# Antibody contacts with a BrnT family toxin

This site on a BrnT family toxin from Alphaproteobacteria posed a problem of mixed chemistry. Aromatic and aliphatic side chains lay among acidic residues and exposed backbone, so an antibody Fv had to cover greasy surface while accommodating polar groups that would otherwise bond to water. All structures and outcomes here were computed, and none was tested by experiment.

Target sequence: MAFGDRIFEDDDHLLIPSIREVDGEERFKVVGIVEEKLFTGVFVWRGDLPRFISVRRSNKGEERTYRTAG

Starting Fv: VH: EVQLVESGGDLVKPGGSLKLSCAASGFTFSTMAMSWVRQTPDKRLEWVATIWNDGSFKYYPDTVKGRFTISRDNAKNTLYLQMSSLKSEDTAMYYCTRRSIRLGKGGYAFDYWGQGTSVTVSS VL: NIMMTQSPSSLAVSAGEKVTMNCKSSQSLYQSFFGKNFLAWYQQKPGQSPKLLIYWASTRYSGVPDRFTGSGSGTDFTLTISSVQTEDLAVYYCHQNSNFTVDTFGGGTKLEIK

Residues were numbered sequentially along each chain, without an antibody numbering scheme. Each round mutated the parent, meaning the best design up to that point, and was compared with it.

## The target strand and the aromatic patch

In the starting model, heavy-chain CDR-H3 lay against a target strand, where heavy-chain Ile101 made a backbone-to-backbone hydrogen bond with target Leu15. CDR-H2 met target Pro17 and Ser18, while light-chain CDR-L1 covered an aromatic patch around target Phe8 and Trp45.

Round 1 changed heavy-chain asparagine 53 to lysine, and the design ranked far lower. The asparagine, in CDR-H2, had only grazed target Ile16. The mutant could not be placed reliably on the target, and so faint a contact did not explain so large a drop.

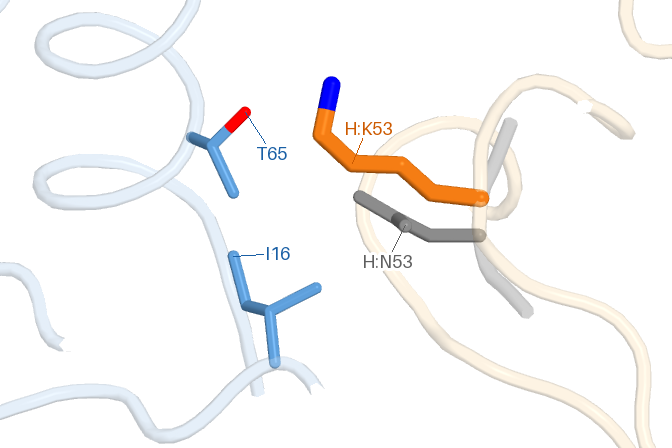
Heavy-chain asparagine 53 to lysine, with the old side chain in gray, the new one in orange, and target Ile16 and Thr65 in blue. Dashes in these pictures mark polar contacts in a single prediction; the text counts only contacts that most of the models share.

In round 2, light-chain phenylalanine 33 to arginine and phenylalanine 34 to valine were together predicted to weaken binding. Both rings had rested against target Phe8 and Trp45. The arginine formed a salt bridge with target Asp5 and still reached Phe8 and Pro50, but lost Trp45 and Leu49, while the valine met target His13 instead. The new charge pair apparently did not repay the loss of aromatic cover.

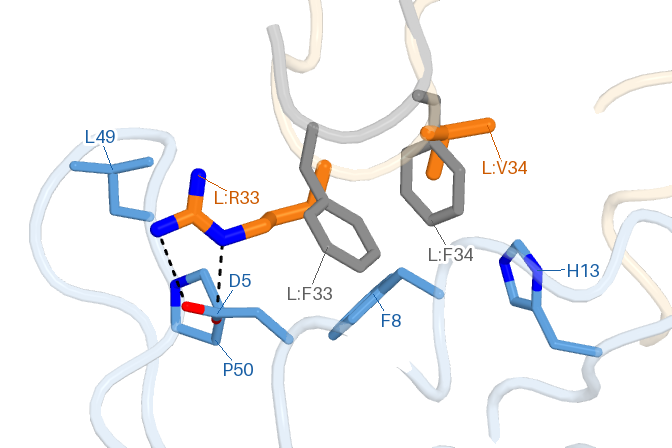
Light-chain phenylalanine 33 to arginine and phenylalanine 34 to valine near target Asp5, Phe8, His13 and Pro50, with the old binder overlaid on the new pose.

Round 3, heavy-chain leucine 103 to glutamine, was computed to be strongly unfavorable. This CDR-H3 leucine had lain against target Leu15, and the mutant yielded no dependable complex. A polar amide may have been a poor substitute in a contact between two hydrocarbon side chains.

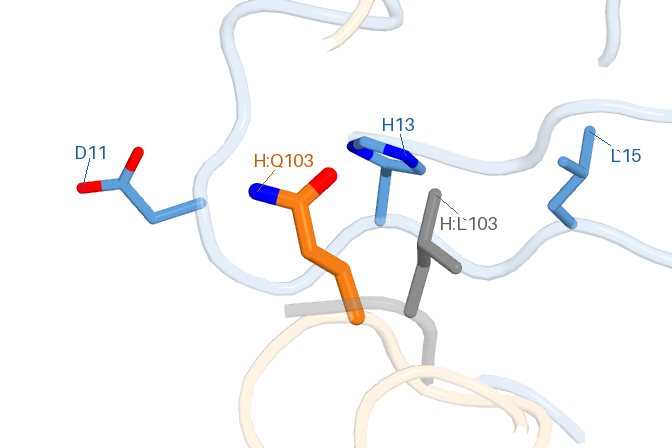
Heavy-chain leucine 103 to glutamine beside target Asp11, His13 and Leu15.

Round 4 took heavy-chain phenylalanine 57 to asparagine and left the ranking about level. The ring's contact with target Ser18 gave way to a hydrogen bond with that residue's backbone. This part of CDR-H2 seemed not to need an aromatic group, but the parent was retained.

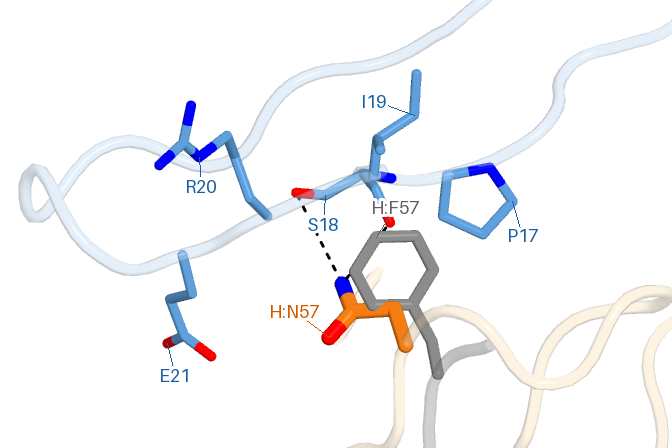
Heavy-chain phenylalanine 57 to asparagine along the target segment from Pro17 to Glu21.

Round 5 combined heavy-chain phenylalanine 57 to tyrosine with heavy-chain leucine 103 to glutamine, giving a design expected to be a much weaker binder. No trustworthy model showed what became of the old contacts with target Ser18 and Leu15. The glutamine alone had caused a large drop in round 3, so little could be learned about the tyrosine.

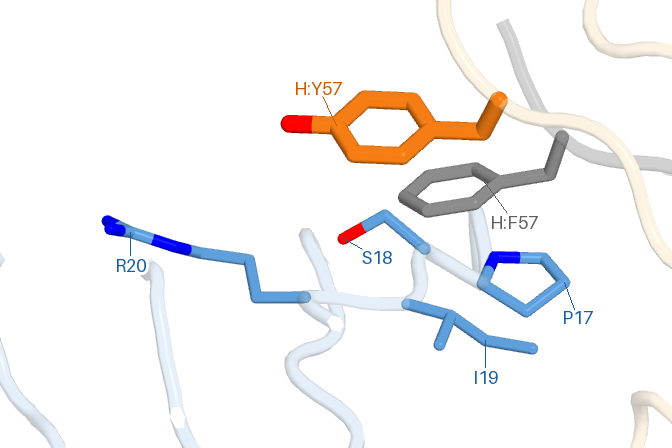
Heavy-chain phenylalanine 57 to tyrosine near target Pro17, Ser18, Ile19 and Arg20.

With light-chain phenylalanine 33 to leucine, round 6 ranked lower. Leucine kept target Phe8 and Pro50 but exchanged Asp5, Trp45 and Leu49 for Phe43 and Phe52. Light-chain Ser32 also lost its hydrogen bond to target Asp48, and light-chain Phe34 lost target Trp45. Hydrophobicity alone appeared insufficient, perhaps because a flat ring helped to seat the whole loop.

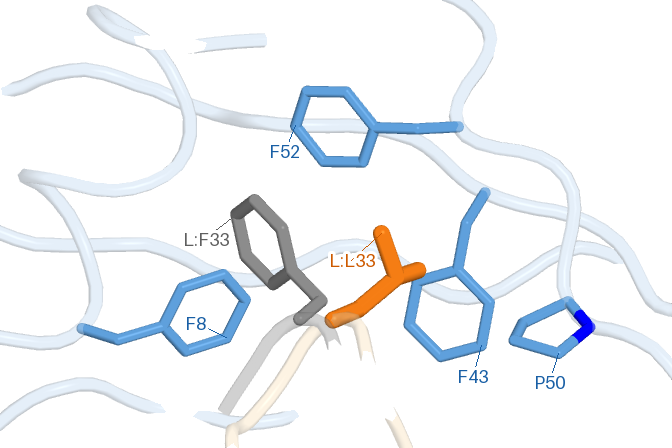
Light-chain phenylalanine 33 to leucine among target Phe8, Phe43, Pro50 and Phe52, with the old binder superimposed on the new pose.

## The target's C-terminus and the polar rim

Round 7 paired heavy-chain threonine 31 to serine with light-chain phenylalanine 33 to tyrosine and was predicted to strengthen binding greatly. In CDR-H1, the threonine had touched target Thr65 and Ala69, whereas the serine kept Ala69 and hydrogen-bonded to Thr68. The tyrosine preserved ring contacts with target Phe8, Trp45 and Pro50 and added a hydrogen bond to Asp5. A ring tipped with a hydroxyl plausibly suited a greasy patch bordered by an acid, although neither mutation was tested alone. Both entered the parent.

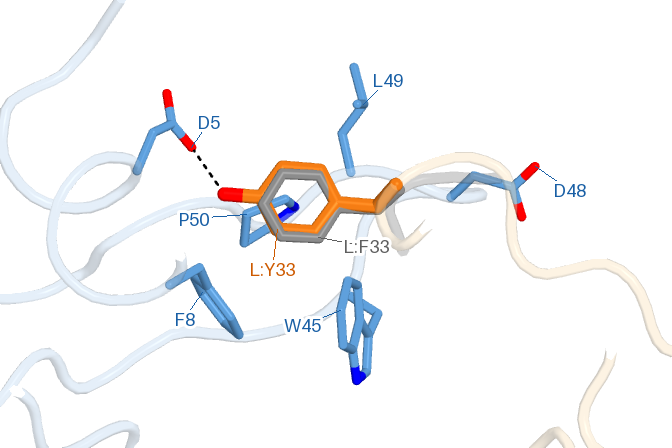
Light-chain phenylalanine 33 to tyrosine with target Asp5, Phe8, Trp45 and Pro50.

In round 8, heavy-chain serine 31 to arginine was computed to be unfavorable. The arginine gave up the hydrogen bond to target Thr68 and bonded to the backbone of Ala69 and Gly70. CDR-H2 gained hydrogen bonds too, but heavy-chain Ile101 and Tyr108 both lost theirs to the backbone of target Leu15. Accommodating the long side chain may have drawn CDR-H3 away from the strand, and the serine stayed.

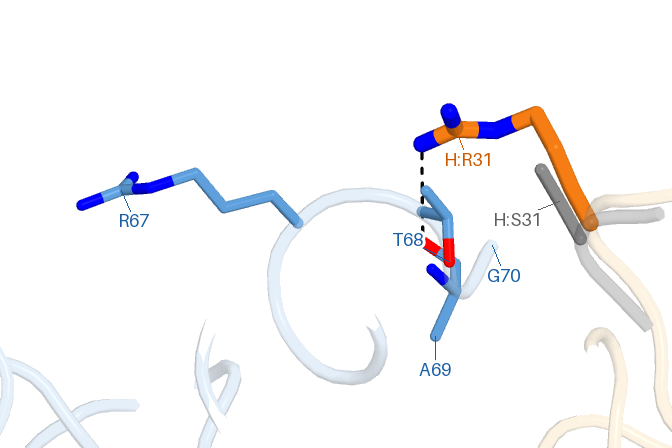
Heavy-chain serine 31 to arginine beside target Arg67, Thr68, Ala69 and Gly70, with the old binder overlaid on the new pose.

Round 9 changed heavy-chain phenylalanine 57 to serine and ranked higher. Ring contact with target Ser18 was replaced by a hydrogen bond to the backbone of target Pro17, while light-chain Phe100 lost touch with target Leu15. Asparagine had also found a backbone partner in round 4 without a gain, though on an earlier parent, so serine's shorter reach or different partner may have mattered. The serine was carried forward.

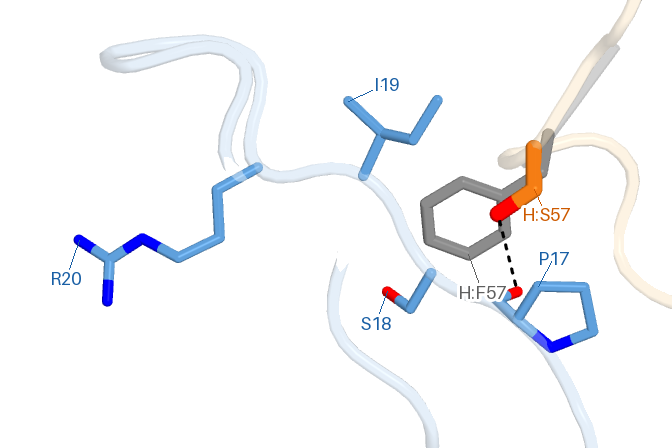
Heavy-chain phenylalanine 57 to serine near target Pro17, Ser18, Ile19 and Arg20.

## CDR-H2 and the CDR3 loops along the strand

Round 10 introduced heavy-chain asparagine 53 to glycine and tyrosine 108 to leucine, and the result was expected to be a weaker binder. The tyrosine had both leaned on target Leu15 and hydrogen-bonded to its backbone, whereas leucine hardly reached it. The glycine lost the asparagine's faint contacts with target Ile16 and Thr65. Losing the tyrosine's dual role was a likely cause, but added flexibility from glycine could have contributed.

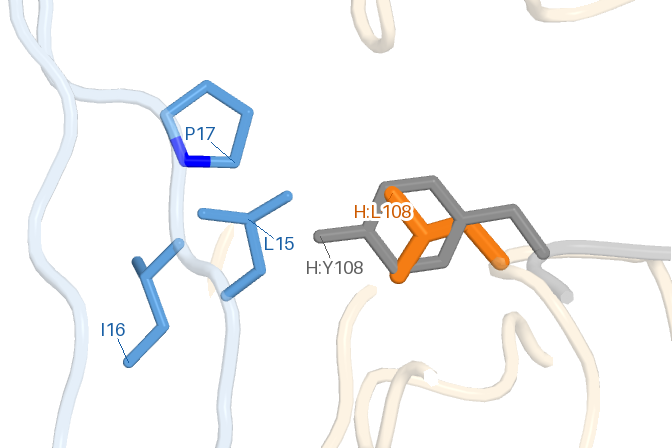
Heavy-chain tyrosine 108 to leucine against target Leu15, Ile16 and Pro17.

Heavy-chain leucine 103 to serine and light-chain phenylalanine 100 to glycine, in round 11, ranked far lower. The serine left target Leu15 for His13, with which it made a backbone-to-backbone hydrogen bond. In CDR-L3, glycine removed the ring that had covered target Phe28 and Trp45 and merely brushed Pro17. Each mutation stripped away nonpolar contact, and their shares of the drop could not be separated.

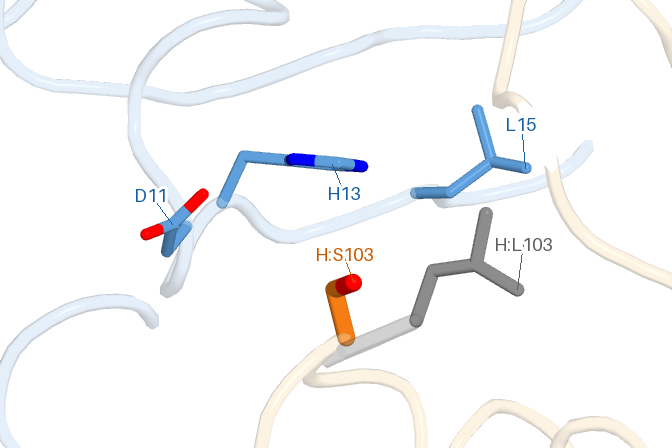
Heavy-chain leucine 103 to serine beside target Asp11, His13 and Leu15.

Round 12 tried heavy-chain tryptophan 52 to tyrosine and serine 57 to asparagine, with essentially no change in predicted binding. The smaller ring kept target Pro17 but lost Ile16. The asparagine touched target Pro17 and Ser18 and moved the hydrogen bond to the backbone of Ser18. The mutations may have been individually neutral or may have offset each other, and the parent stood.

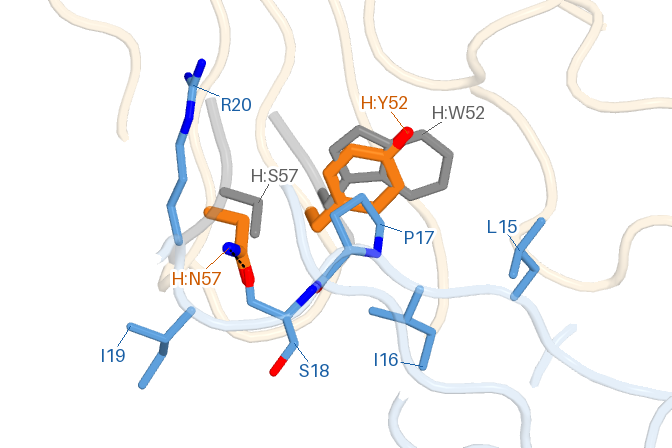
Heavy-chain tryptophan 52 to tyrosine and serine 57 to asparagine along target Leu15 to Arg20.

In round 13, heavy-chain isoleucine 101 to valine and light-chain phenylalanine 100 to leucine were predicted to weaken binding sharply. Valine retained target Leu14 and the backbone bond with Leu15, but no longer reached Ile16 or Ala69. Leucine touched target Leu15 and Phe28 but lost Trp45. Both replacements were still hydrophobic, which suggested that size and shape mattered at one or both positions.

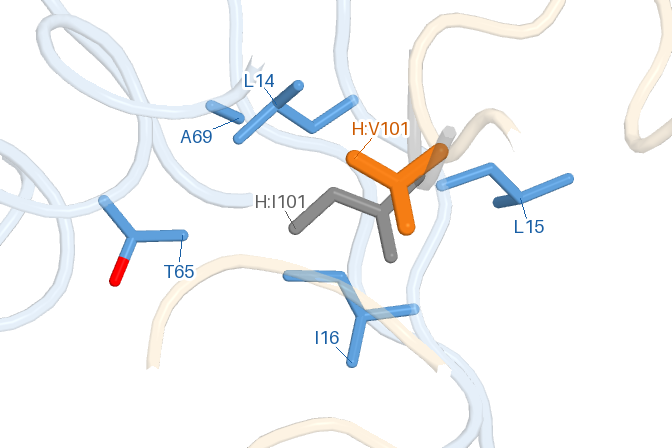
Heavy-chain isoleucine 101 to valine among target Leu14, Leu15, Ile16, Thr65 and Ala69.

Round 14, heavy-chain asparagine 53 to tyrosine with heavy-chain glycine 104 to aspartate, was computed to be highly unfavorable. The tyrosine made fuller contact with target Ile16 and Thr65, while heavy-chain Ile101 lost its own contact with target Ile16. The aspartate put a negative charge near target Asp11, which the glycine had only skimmed. Charge repulsion, competition for space, or both could have been responsible.

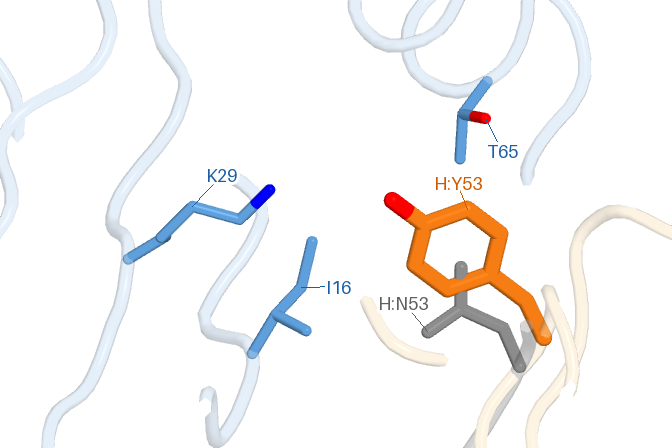
Heavy-chain asparagine 53 to tyrosine near target Ile16, Lys29 and Thr65.

## The acidic edge of the patch and the neighboring strand

Round 15 joined heavy-chain isoleucine 101 to valine with light-chain tyrosine 33 to aspartate and ranked far lower. No reliable bound arrangement emerged, leaving only the parent's contacts as a guide. Aspartate would have removed the ring from target Phe8, Trp45 and Pro50 and offered Asp5 a like charge in place of a hydrogen bond. The valine, which had shed contacts in round 13, may have added to the cost.

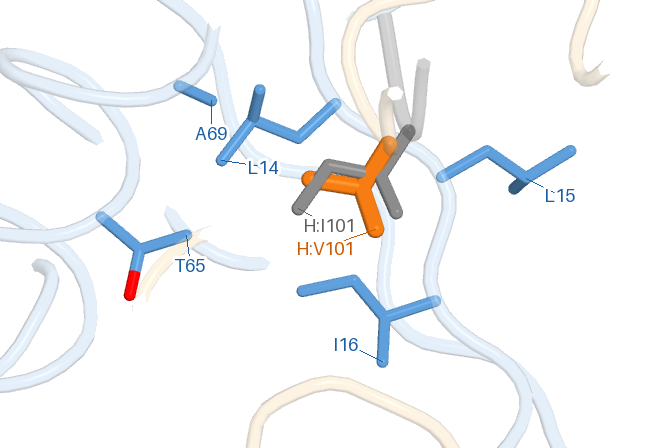
Heavy-chain isoleucine 101 to valine with target Leu14, Leu15, Ile16, Thr65 and Ala69.

Round 16 joined heavy-chain tryptophan 52 to tyrosine with light-chain serine 98 to arginine, producing a design expected to be a stronger binder. The tyrosine again kept target Pro17 and released Ile16. The CDR-L3 serine had made no lasting contact, whereas arginine reached target Asp48 and formed a salt bridge. Comparison with round 12 pointed toward this charge pair, but that round had also altered heavy-chain position 57, so the arginine's effect was not isolated. Both mutations passed into the parent.

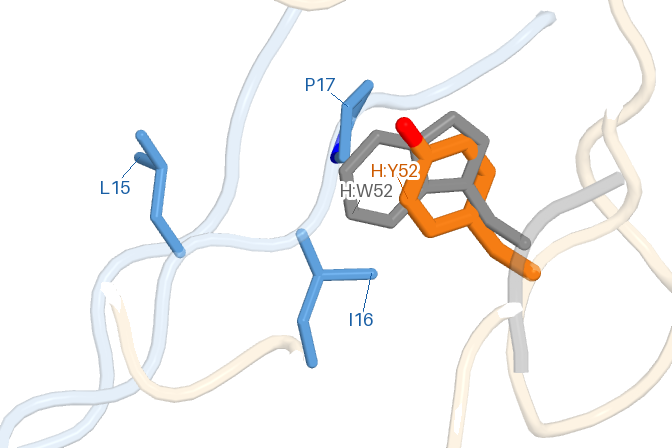
Heavy-chain tryptophan 52 to tyrosine against target Leu15, Ile16 and Pro17.

In round 17, light-chain serine 32 to asparagine ranked about even with the parent. Either residue lay against target Asp48 and hydrogen-bonded to it through both backbone and side chain. The two small polar residues seemed interchangeable here, and the serine was kept.

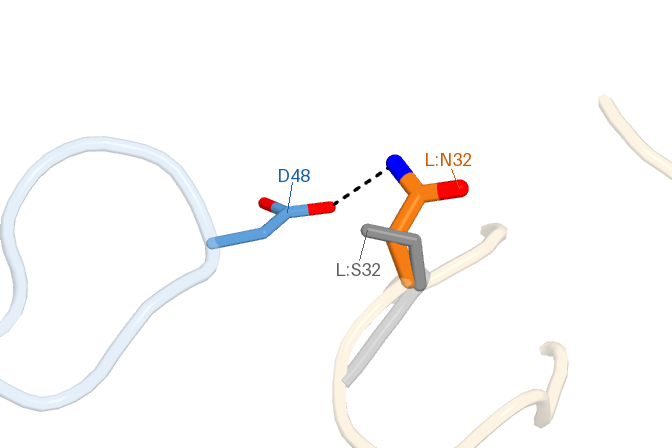
Light-chain serine 32 to asparagine beside target Asp48.

## The whole interface

The best design came from round 16 and ranked far higher than the starting Fv. It carried heavy-chain threonine 31 to serine, tryptophan 52 to tyrosine and phenylalanine 57 to serine, plus light-chain phenylalanine 33 to tyrosine and serine 98 to arginine. Its interface was modelled with confidence.

Final Fv: VH: EVQLVESGGDLVKPGGSLKLSCAASGFTFSSMAMSWVRQTPDKRLEWVATIYNDGSSKYYPDTVKGRFTISRDNAKNTLYLQMSSLKSEDTAMYYCTRRSIRLGKGGYAFDYWGQGTSVTVSS VL: NIMMTQSPSSLAVSAGEKVTMNCKSSQSLYQSYFGKNFLAWYQQKPGQSPKLLIYWASTRYSGVPDRFTGSGSGTDFTLTISSVQTEDLAVYYCHQNRNFTVDTFGGGTKLEIK

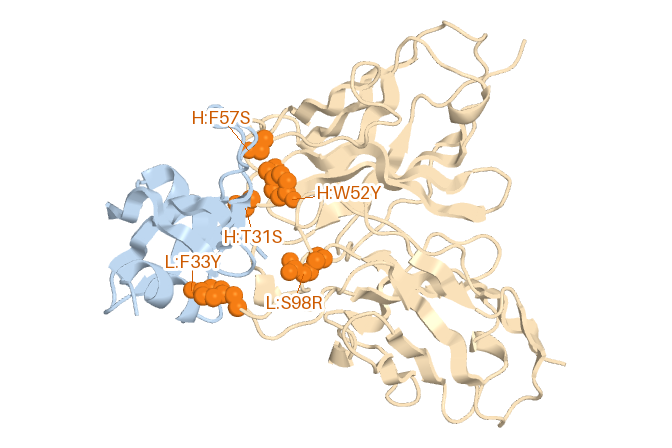
The whole final complex, with the target in pale blue, the binder in pale orange, and side chains that differ from the start as orange spheres.

At the center of the site, the predictions favored full-sized nonpolar side chains supported by hydrogen bonds to the target backbone. Heavy-chain Ile101, Leu103 and Tyr108 lined the target from His13 to Pro17. Heavy-chain Arg102, which was never varied, bonded to the backbone of target Asp12, Tyr66 and Ala69. Aromatic rings at light-chain positions 33, 34 and 100 together covered target Phe8, Phe28 and Trp45.

Around that center, the favored designs offered polar partners. Small serines at heavy-chain positions 31 and 57 bonded to target Thr68 and the Pro17 backbone, light-chain Tyr33 bonded to target Asp5, and light-chain Ser32 and Arg98 engaged target Asp48. Heavy-chain position 52 accommodated tryptophan or tyrosine, and light-chain position 32 serine or asparagine.

Single mutations argued against arginine at heavy-chain position 31, lysine at 53 and glutamine at 103, and against leucine at light-chain position 33. With less certainty, because the mutations came in pairs, the predictions also disfavored shortening heavy-chain Ile101, removing the rings of heavy-chain Tyr108 or light-chain Phe34 and Phe100, and placing acidic side chains near target Asp5 or Asp11.